# A minibinder for a bacterial MobA-like NTP transferase domain-containing protein

Target sequence: MSFSGIVLNGGSSTRMGRDKSEIFYKGRRLLDIAIDSLLAADAYDVVIVGGVTKFNFTGERVTYCEDLFPNEGPLGGVITGLKSVKSDIAMILACDYLDVDRSLILECISKLDSRNMVFPVYEGKDQYLFSAIRVDTLHELELQFMKGVRSIHKATANLDCQSYESSSPGKLRSANTPSQLNED

Starting binder: MDDESERYLRFMEIWLKQAEKLYRQFRDMGDEEFDEIYEEFKRRFLGLLERFREAEDDEEQFEILQEALRLETEFRRKLREYFRRERERRR

A model of the two together, with the target as the first chain:
Amino acid sequence: MSFSGIVLNGGSSTRMGRDKSEIFYKGRRLLDIAIDSLLAADAYDVVIVGGVTKFNFTGERVTYCEDLFPNEGPLGGVITGLKSVKSDIAMILACDYLDVDRSLILECISKLDSRNMVFPVYEGKDQYLFSAIRVDTLHELELQFMKGVRSIHKATANLDCQSYESSSPGKLRSANTPSQLNED
Amino acid sequence: MDDESERYLRFMEIWLKQAEKLYRQFRDMGDEEFDEIYEEFKRRFLGLLERFREAEDDEEQFEILQEALRLETEFRRKLREYFRRERERRR
């Protein structure tokens, strides 16, 4: 099943004033971990949304897209990515999952079925920024965004969404800065 | 124009600009079908922008905005179908 990747690279920590993409883990940039994991999972294309770093990829599978709604939270970034992907299914991936890999991504994709969106639960919290989503969900997300909704949870409240328990839950751990986003 | 009308217009402008950017990005590789998908969208969308300027209240403007969203959604669906068929033809 063909899917696209959406890497949320914007929304630097206000406390640190830096892009999350410039944080290293075990010698690798968090942004690079996210991109490489999606490519290893055979994503048809990968769209990087936001951030200040421009990327030069000669393979044409990875592109950069400016966030259409800067400083309005992650929902705007998701909307931006969904407008640019080429498949009917996308994997949303924030740059804060330290141990993300091919198998974790494919597990998520395999749970989508005919639903609008699926995401794992980790430590009692729905992981909306590690999720598989049908691209035609964009219509409802934009409608809610136009009404002023900024929470992904609220924007998807009336959609067919499903959480699941990962077979490898420890791989869902994230950096400290992104944990503030999961408290919502 | 009030704050709500300006915000609605901004969404419509973003959608139109995005569609134009996508069209320019791929028009050298596209064919007559690709051109027609974009031109149909543009013609109908500009009609909605004209109606938006003539609307008298926020409720009418929001209804036009919703119609514009449906049109943009249809446009992107047609483009995804087009690119899928083109990929299959090249295999």
């Amino acid at each position: 099943m063909s899917f696209s990747g959406i890497v949320l690279n914007g929304g630097s920590s206000t406390r640190m004033g830096r892009d999350k993409s410039e944080i290293f883990y075990k010698g690798r940039r968090l942004l690079d971990i996210a991109i490489d994991s999606l490519l290893a999972a055979d994503a048809y294309d990968v769209v990087i949304v936001g951030g200040v770093t421009k990327f030069n990829f000669t393979g044409e599978r990875v592109t950069y897209c400016e966030d259409l709604f800067p400083n309005e939270g992650p929902l705007g970034g998701v909307i931006t990515g969904l407008k640019s992907v080429k498949s009917d299914i996308a994997m949303i991936l924030a740059c804060d999952y330290l141990d993300v890999d091919r198998s974790l991504i494919l597990e998520c994709i395999s749970k989508l079925d005919s639903r609008n969106m699926v995401f794992p639960v980790y430590e009692g919290k729905d992981q909306y920024l590690f999720s598989a989503i049908r691209v035609d969900t964009l219509h409802e997300l934009e409608l809610q965004f136009m009404k002023g909704v900024r929470s992904i949870h609220k924007a998807t409240a009336n959609l067919d969404c499903q959480s699941y328990e990962s077979s490898s839950p420890g791989k869902l751990r994230s950096a400290n800065t992104p944990s503030q986003l999961n408290e919502d | 124009m009030d704050d709500e009308s300006e915000r609605y217009l901004r969404f419509m402008e973003i959608w139109l600009k995005q569609a134009e950017k996508l069209y320019r990005q791929f028009r050298d590789m596209g064919d007559e079908e690709f051109d027609e998908i974009y031109e149909e969208f543009k013609r109908r969308f500009l009609g909605l922008l004209e109606r938006f300027r003539e609307a008298e209240d926020d409720e009418e403007q929001f209804e036009i905005l919703q119609e514009a969203l449906r049109l943009e959604t249809e446009f992107r669906r047609k483009l995804r179908e087009y690119f899928r068929r083109e990929r299959e033809r090249r295999r």

All structures and effects on binding described here are computed rather than measured.

## The binder's third helix

Trial 1. If R76M and R87E were made, binding would probably be compromised. Binder M76 still lies against target K83 but lacks the arginine's hydrogen bond to that backbone. Binder E87 hydrogen-bonds to target Y44 and forms a salt bridge with K86. However, the pose shifts, breaking the links from binder T73 to target H139 and from binder R80 to target D88, which may outweigh those gains.

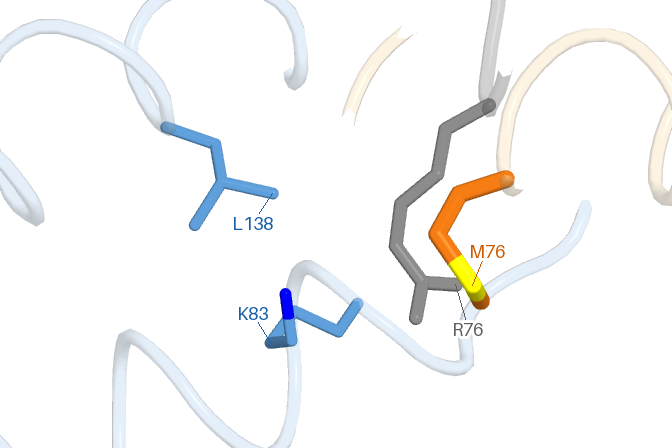
R76M beside target K83 and L138, with the old side chain gray, the new one orange and target residues blue. Each close-up shows one of several predicted models, with close polar atoms joined by dashes; the description keeps to bonds found in a majority of the models.

Trial 2. In terms of predicted binding, L69M with T73N is a step backward from the running best, still the starting design. Binder L69 rests on target H139, E142, L143 and M146, and methionine loses L143. Binder N73 only grazes H139, to which threonine was hydrogen-bonded. Either loss could loosen the fit against this target helix.

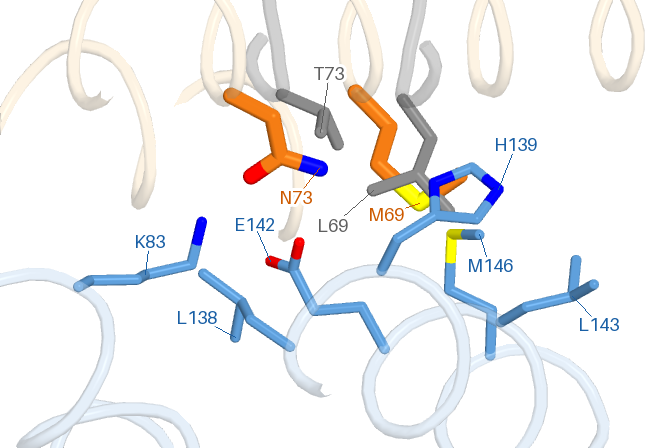
L69M and T73N near target H139, E142, L143 and M146.

## Around target K83, S84 and K86

Trial 3. The modelled interaction between the target and the R7K, Q25R, F83W variant benefits greatly. Binder K7 only brushes target M146, as arginine did, and R25 just reaches target T63. Binder W83 settles against target K86, where phenylalanine had no steady contact. A broad indole ring suits lysine's long hydrocarbon stem, but its share of the gain is not isolated. All three swaps enter the running best.

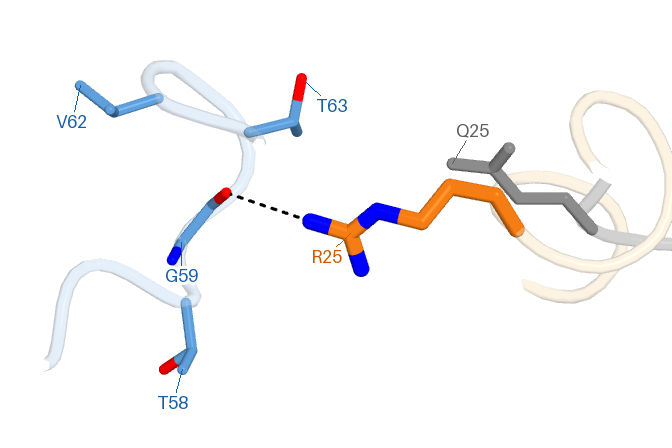
Q25R near target T58, G59, V62 and T63.

Trial 4. Modelling Q18N with L22N suggests better binding. The shorter binder N18 keeps its contact with target L68 and trades a hydrogen bond to S84 for packing on K83. Binder N22, like the leucine, skims target K83 and S84. Farther away, binder R87 gains a hydrogen bond to the target's K86 backbone. Small amides may fit this polar patch more easily, and both are carried forward.

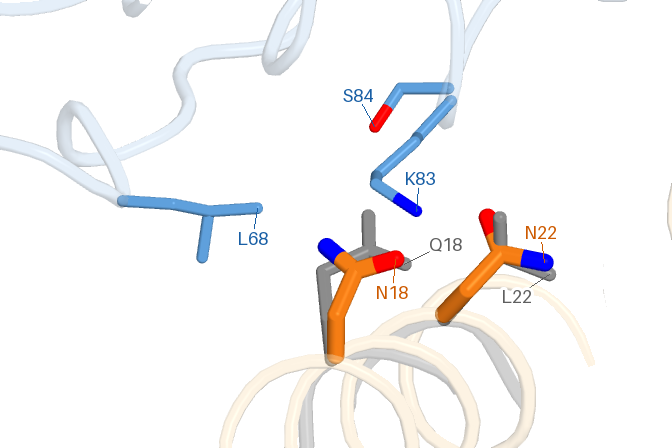
Q18N and L22N beside target L68, K83 and S84.

## The H139 helix and the K86 loop

Trial 5. In the L69S, T73S variant, the predicted interaction is weakened. Binder S69 gives up leucine's packing on target H139, E142 and L143, while S73 loses threonine's hydrogen bond and packing with H139. The serines seem too small to sustain contact with this surface.

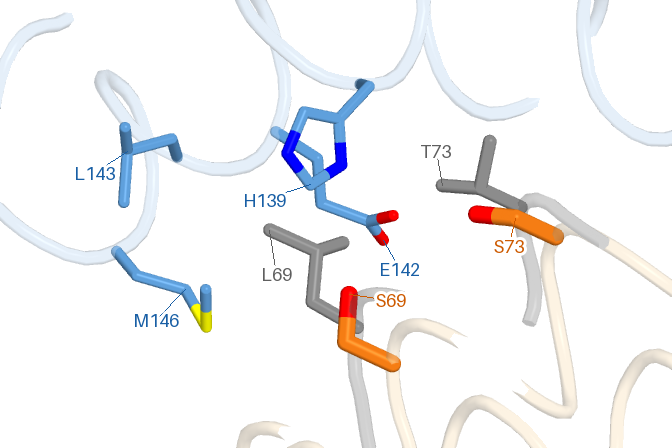
L69S and T73S facing target H139, E142, L143 and M146.

Trial 6. If I14M, F26K and R87Y were made, binding would be expected to fall sharply. Binder M14 preserves the contacts with target L68 and F69. Binder K26, however, replaces packing on target K86 with a nearby like charge. Binder Y87 keeps target Y44 but loses S2 and the hydrogen bond to the K86 backbone. Repulsion and lost anchoring are both plausible causes.

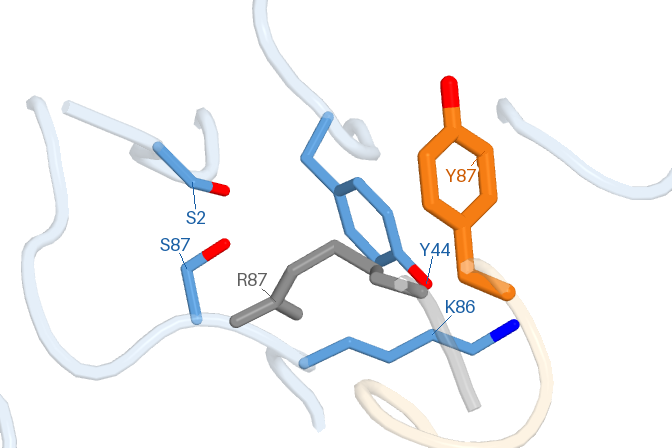
R87Y near target S2, Y44, K86 and S87.

Trial 7. For predicted binding, F26D with R76H is an improvement over the running best. Binder D26 forms a salt bridge with target K86, the reverse of the charge pairing in trial 6. Binder H76 loses the hydrogen bond to the target's K83 backbone, but packs on K83 and L138 without arginine's positive charge. Binder R25 also gains hydrogen bonds to target S84. Better charge matching may explain the result, and both swaps are kept.

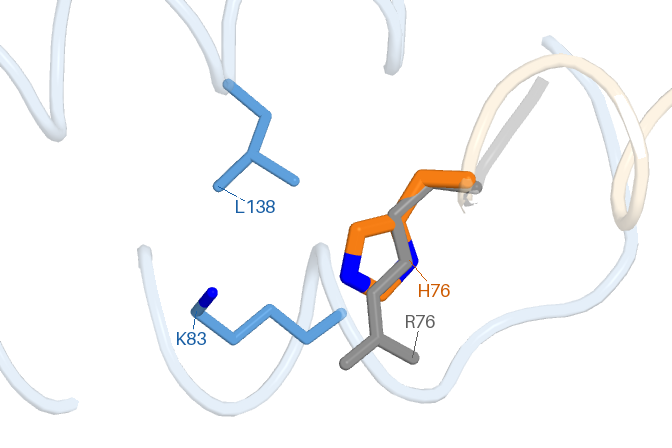
R76H beside target K83 and L138.

## Around target E142 and Y44

Trial 8. The computed interaction with the W15F, L69H, E72D variant is essentially unaffected. Binder F15 still touches target E142 but loses tryptophan's hydrogen bond to it and the contact with M146. Binder H69 covers leucine's partners, adds target M146 and hydrogen-bonds to the H139 backbone. Binder D72 retains the salt bridge with target K83. Gains and losses may cancel, and the running best stands.

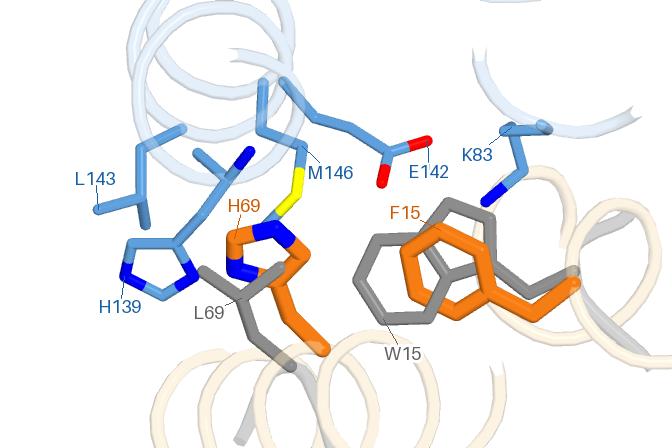
L69H and W15F near target K83, H139, E142, L143 and M146.

Trial 9. Modelling W15R, R25D and R87H suggests much poorer binding. Binder R15 pairs with target E142, but sacrifices the aromatic packing and brings positive charge near K83. Binder D25 loses the contacts with target T63 and S84. Binder H87 retains only target Y44, letting go of S2, K86 and S87. With losses at all three sites, no single swap can be blamed.

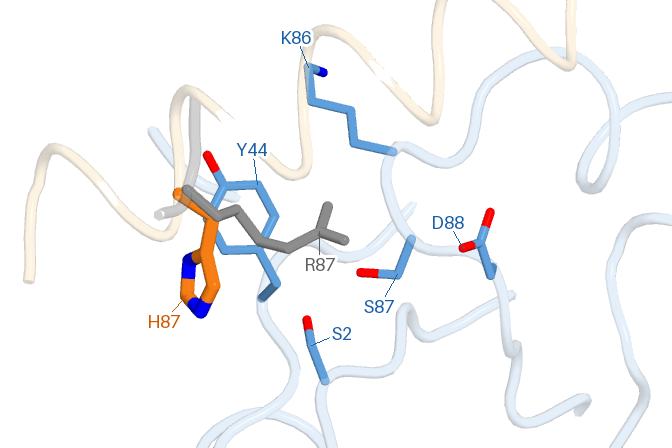
R87H near target S2, Y44, K86, S87 and D88.

Trial 10. In the L69H, E81G variant, the predicted interaction is preserved. Binder H69 again adds target M146 to leucine's contacts, this time hydrogen-bonding to E142. Binder position 81 has no steady target contact before or after. Histidine appears to be a workable substitute on this partly polar surface, but neither swap is adopted.

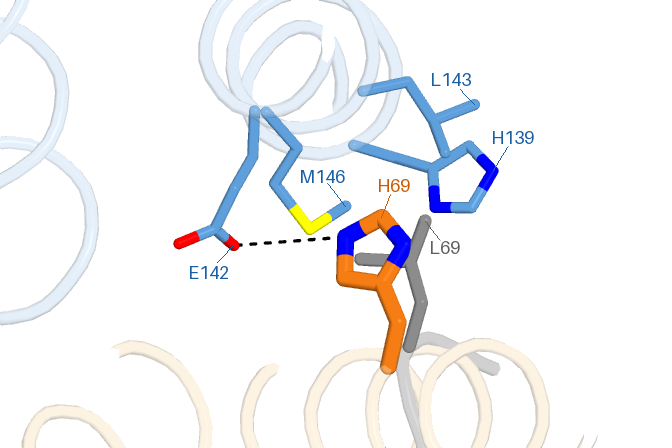
L69H against target H139, E142, L143 and M146.

Trial 11. If I14L, L69H and R70E were made, binding would probably stay about the same. Binder L14 holds target F69 but releases L68, while H69 packs as in trial 10 without the hydrogen bond. Binder position 70 makes no steady contact with either side chain, which may be why its charge reversal is tolerated.

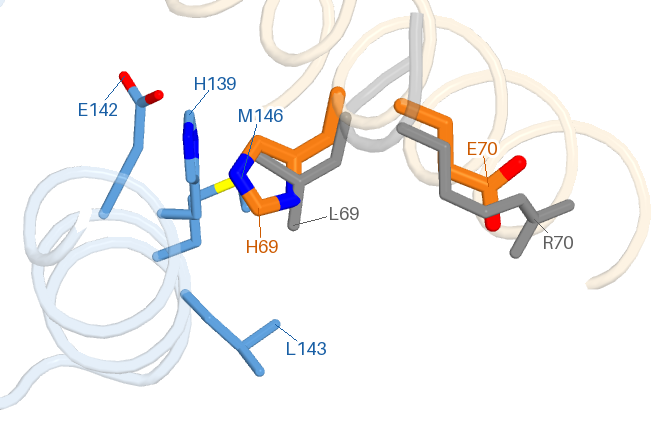
L69H and R70E near target H139, E142, L143 and M146.

Trial 12. In predicted binding, F34Y, L69H and H76K together are neither a gain nor a loss. Binder position 34, on the second helix, stays clear of the target, and H69 again hydrogen-bonds to target E142. Binder K76 loses target L138 but hydrogen-bonds to the K83 backbone. A positive residue is thus acceptable here, which cautions against crediting trial 7 to charge removal at 76.

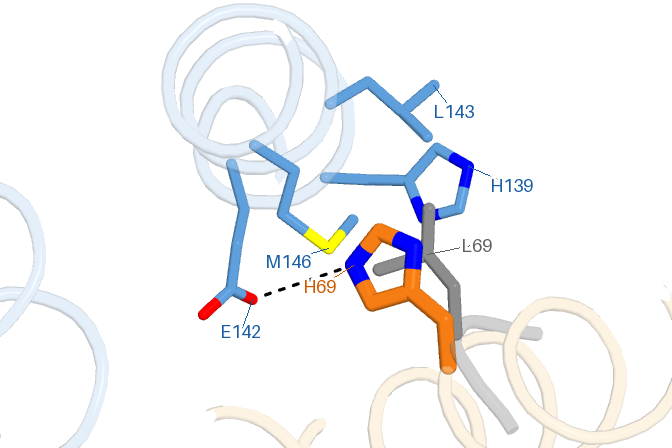
L69H beside target H139, E142, L143 and M146.

## Target D88 and M146

Trial 13. The modelled interaction with the W15F, R80D variant suffers. Binder F15 packs on target K83, E142 and M146 without tryptophan's hydrogen bond. Binder D80 reaches the target's D88 backbone, but replaces arginine's salt bridge with two neighbouring negative charges and loses V135 and D136. Binder T73 also parts from target H139.

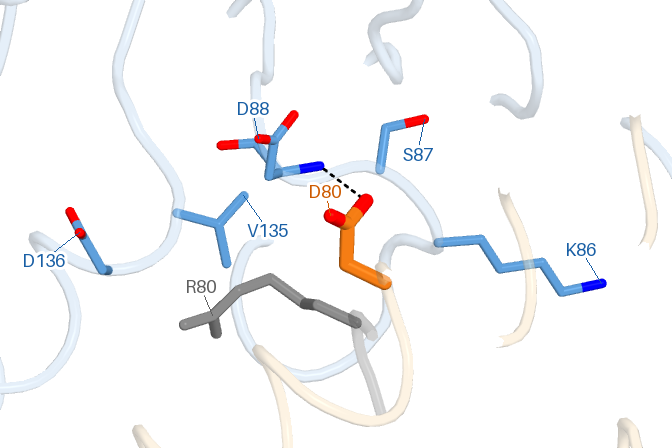
R80D near target K86, S87, D88, V135 and D136.

Trial 14. Modelling W15F with L46E suggests roughly unchanged binding, so the running best stays. Binder F15 makes the same contacts as in trial 13, and position 46 has no steady target contact either way. This points to R80D as the likely cause of the previous decline. Binder L69 loses its packing on target H139, E142 and L143, and the contacts do not explain why that costs so little.

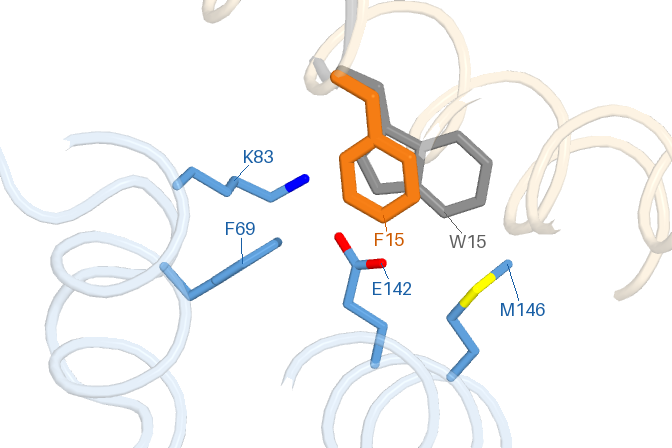
W15F among target F69, K83, E142 and M146.

## From target K86 to L68 and F69

Trial 15. In the D26L, L69K, R87K variant, the predicted interaction is greatly weakened. No reliable bound arrangement emerges, so the new contacts are unknown. Binder L26 cannot form aspartate's salt bridge with target K86, K69 puts a charge where leucine packed, and K87 lacks arginine's branched hydrogen-bonding group. Any of these could contribute.

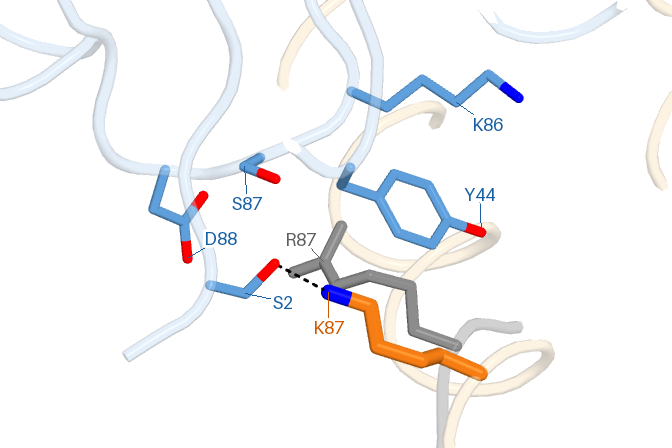
R87K with target S2, Y44, K86, S87 and D88.

Trial 16. If I14F, N18E and E72Y were made, binding would probably be severely compromised. Binder F14 still meets target L68 and F69. Binder E18 keeps L68 and gains a salt bridge with target K83, while Y72 gives up its own bridge to that lysine and only packs against it. The bridge may matter more from position 72, or the larger rings may crowd the interface.

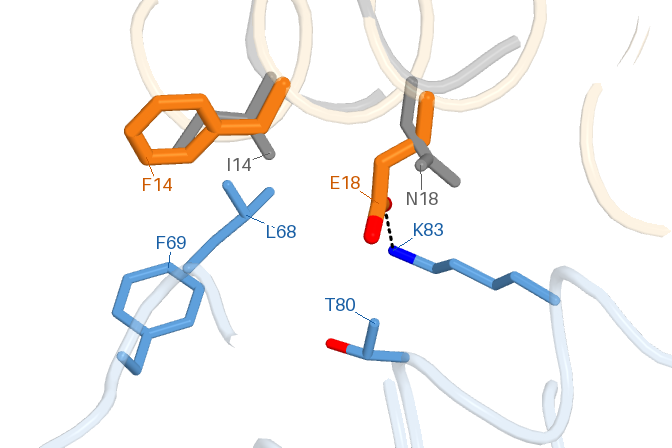
I14F and N18E near target L68, F69, T80 and K83.

Trial 17. In terms of predicted binding, I14L with M29L is level with the running best, and neither is retained. Binder L14 again keeps target F69 and loses L68. Binder L29 rests on target E60, whereas methionine only grazed K86. As in trial 11, losing the L68 contact from position 14 appears tolerable.

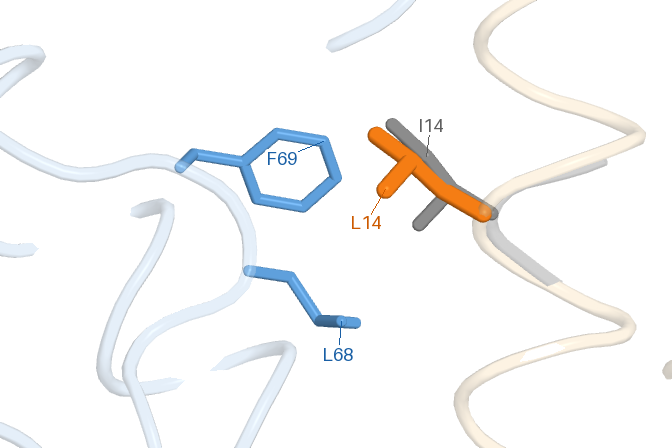
I14L beside target L68 and F69.

## What this target wants from a binder

The overall best design comes from trial 7 and carries R7K, Q18N, L22N, Q25R, F26D, R76H and F83W. It is predicted to bind far better than the start, with a confidently modelled interface.

Final binder: MDDESEKYLRFMEIWLKNAEKNYRRDRDMGDEEFDEIYEEFKRRFLGLLERFREAEDDEEQFEILQEALRLETEFHRKLREYWRRERERRR

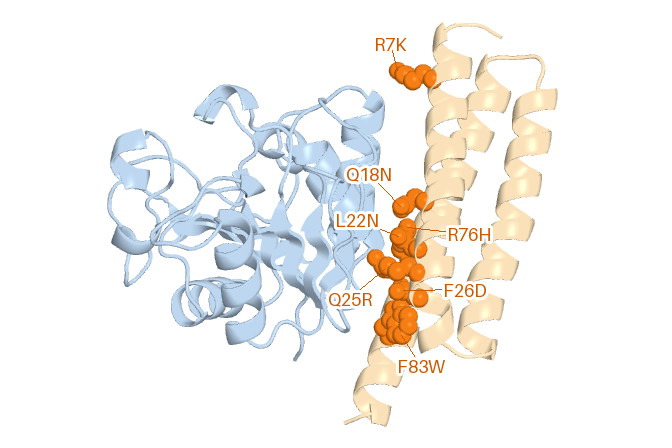
The whole final complex, with the target pale blue, the binder pale orange and side chains that differ from the start as orange spheres.

The predictions favor hydrophobic packing on target L68, F69, F145 and M146, supplied by binder F11, I14, W15 and L65. Leucine is tolerated at 14 and phenylalanine at 15. Along the target's H139 helix, they favor leucine or histidine at binder 69 and threonine at 73.

Around target K83, S84 and K86, the favored binder has asparagines at 18 and 22, arginine at 25, acids at 26 and 72, histidine or lysine at 76, and tryptophan at 83. Binder R80 and R84 pair with target D88, while R87 reaches target S2, Y44 and the K86 loop.

The predictions disfavor an acid at binder 80, lysine at 26, serines at 69 and 73, and loss of the acid at 72. Every variant replacing binder R87 also fares worse. Because swaps always come in groups, these preferences remain inferences about individual positions.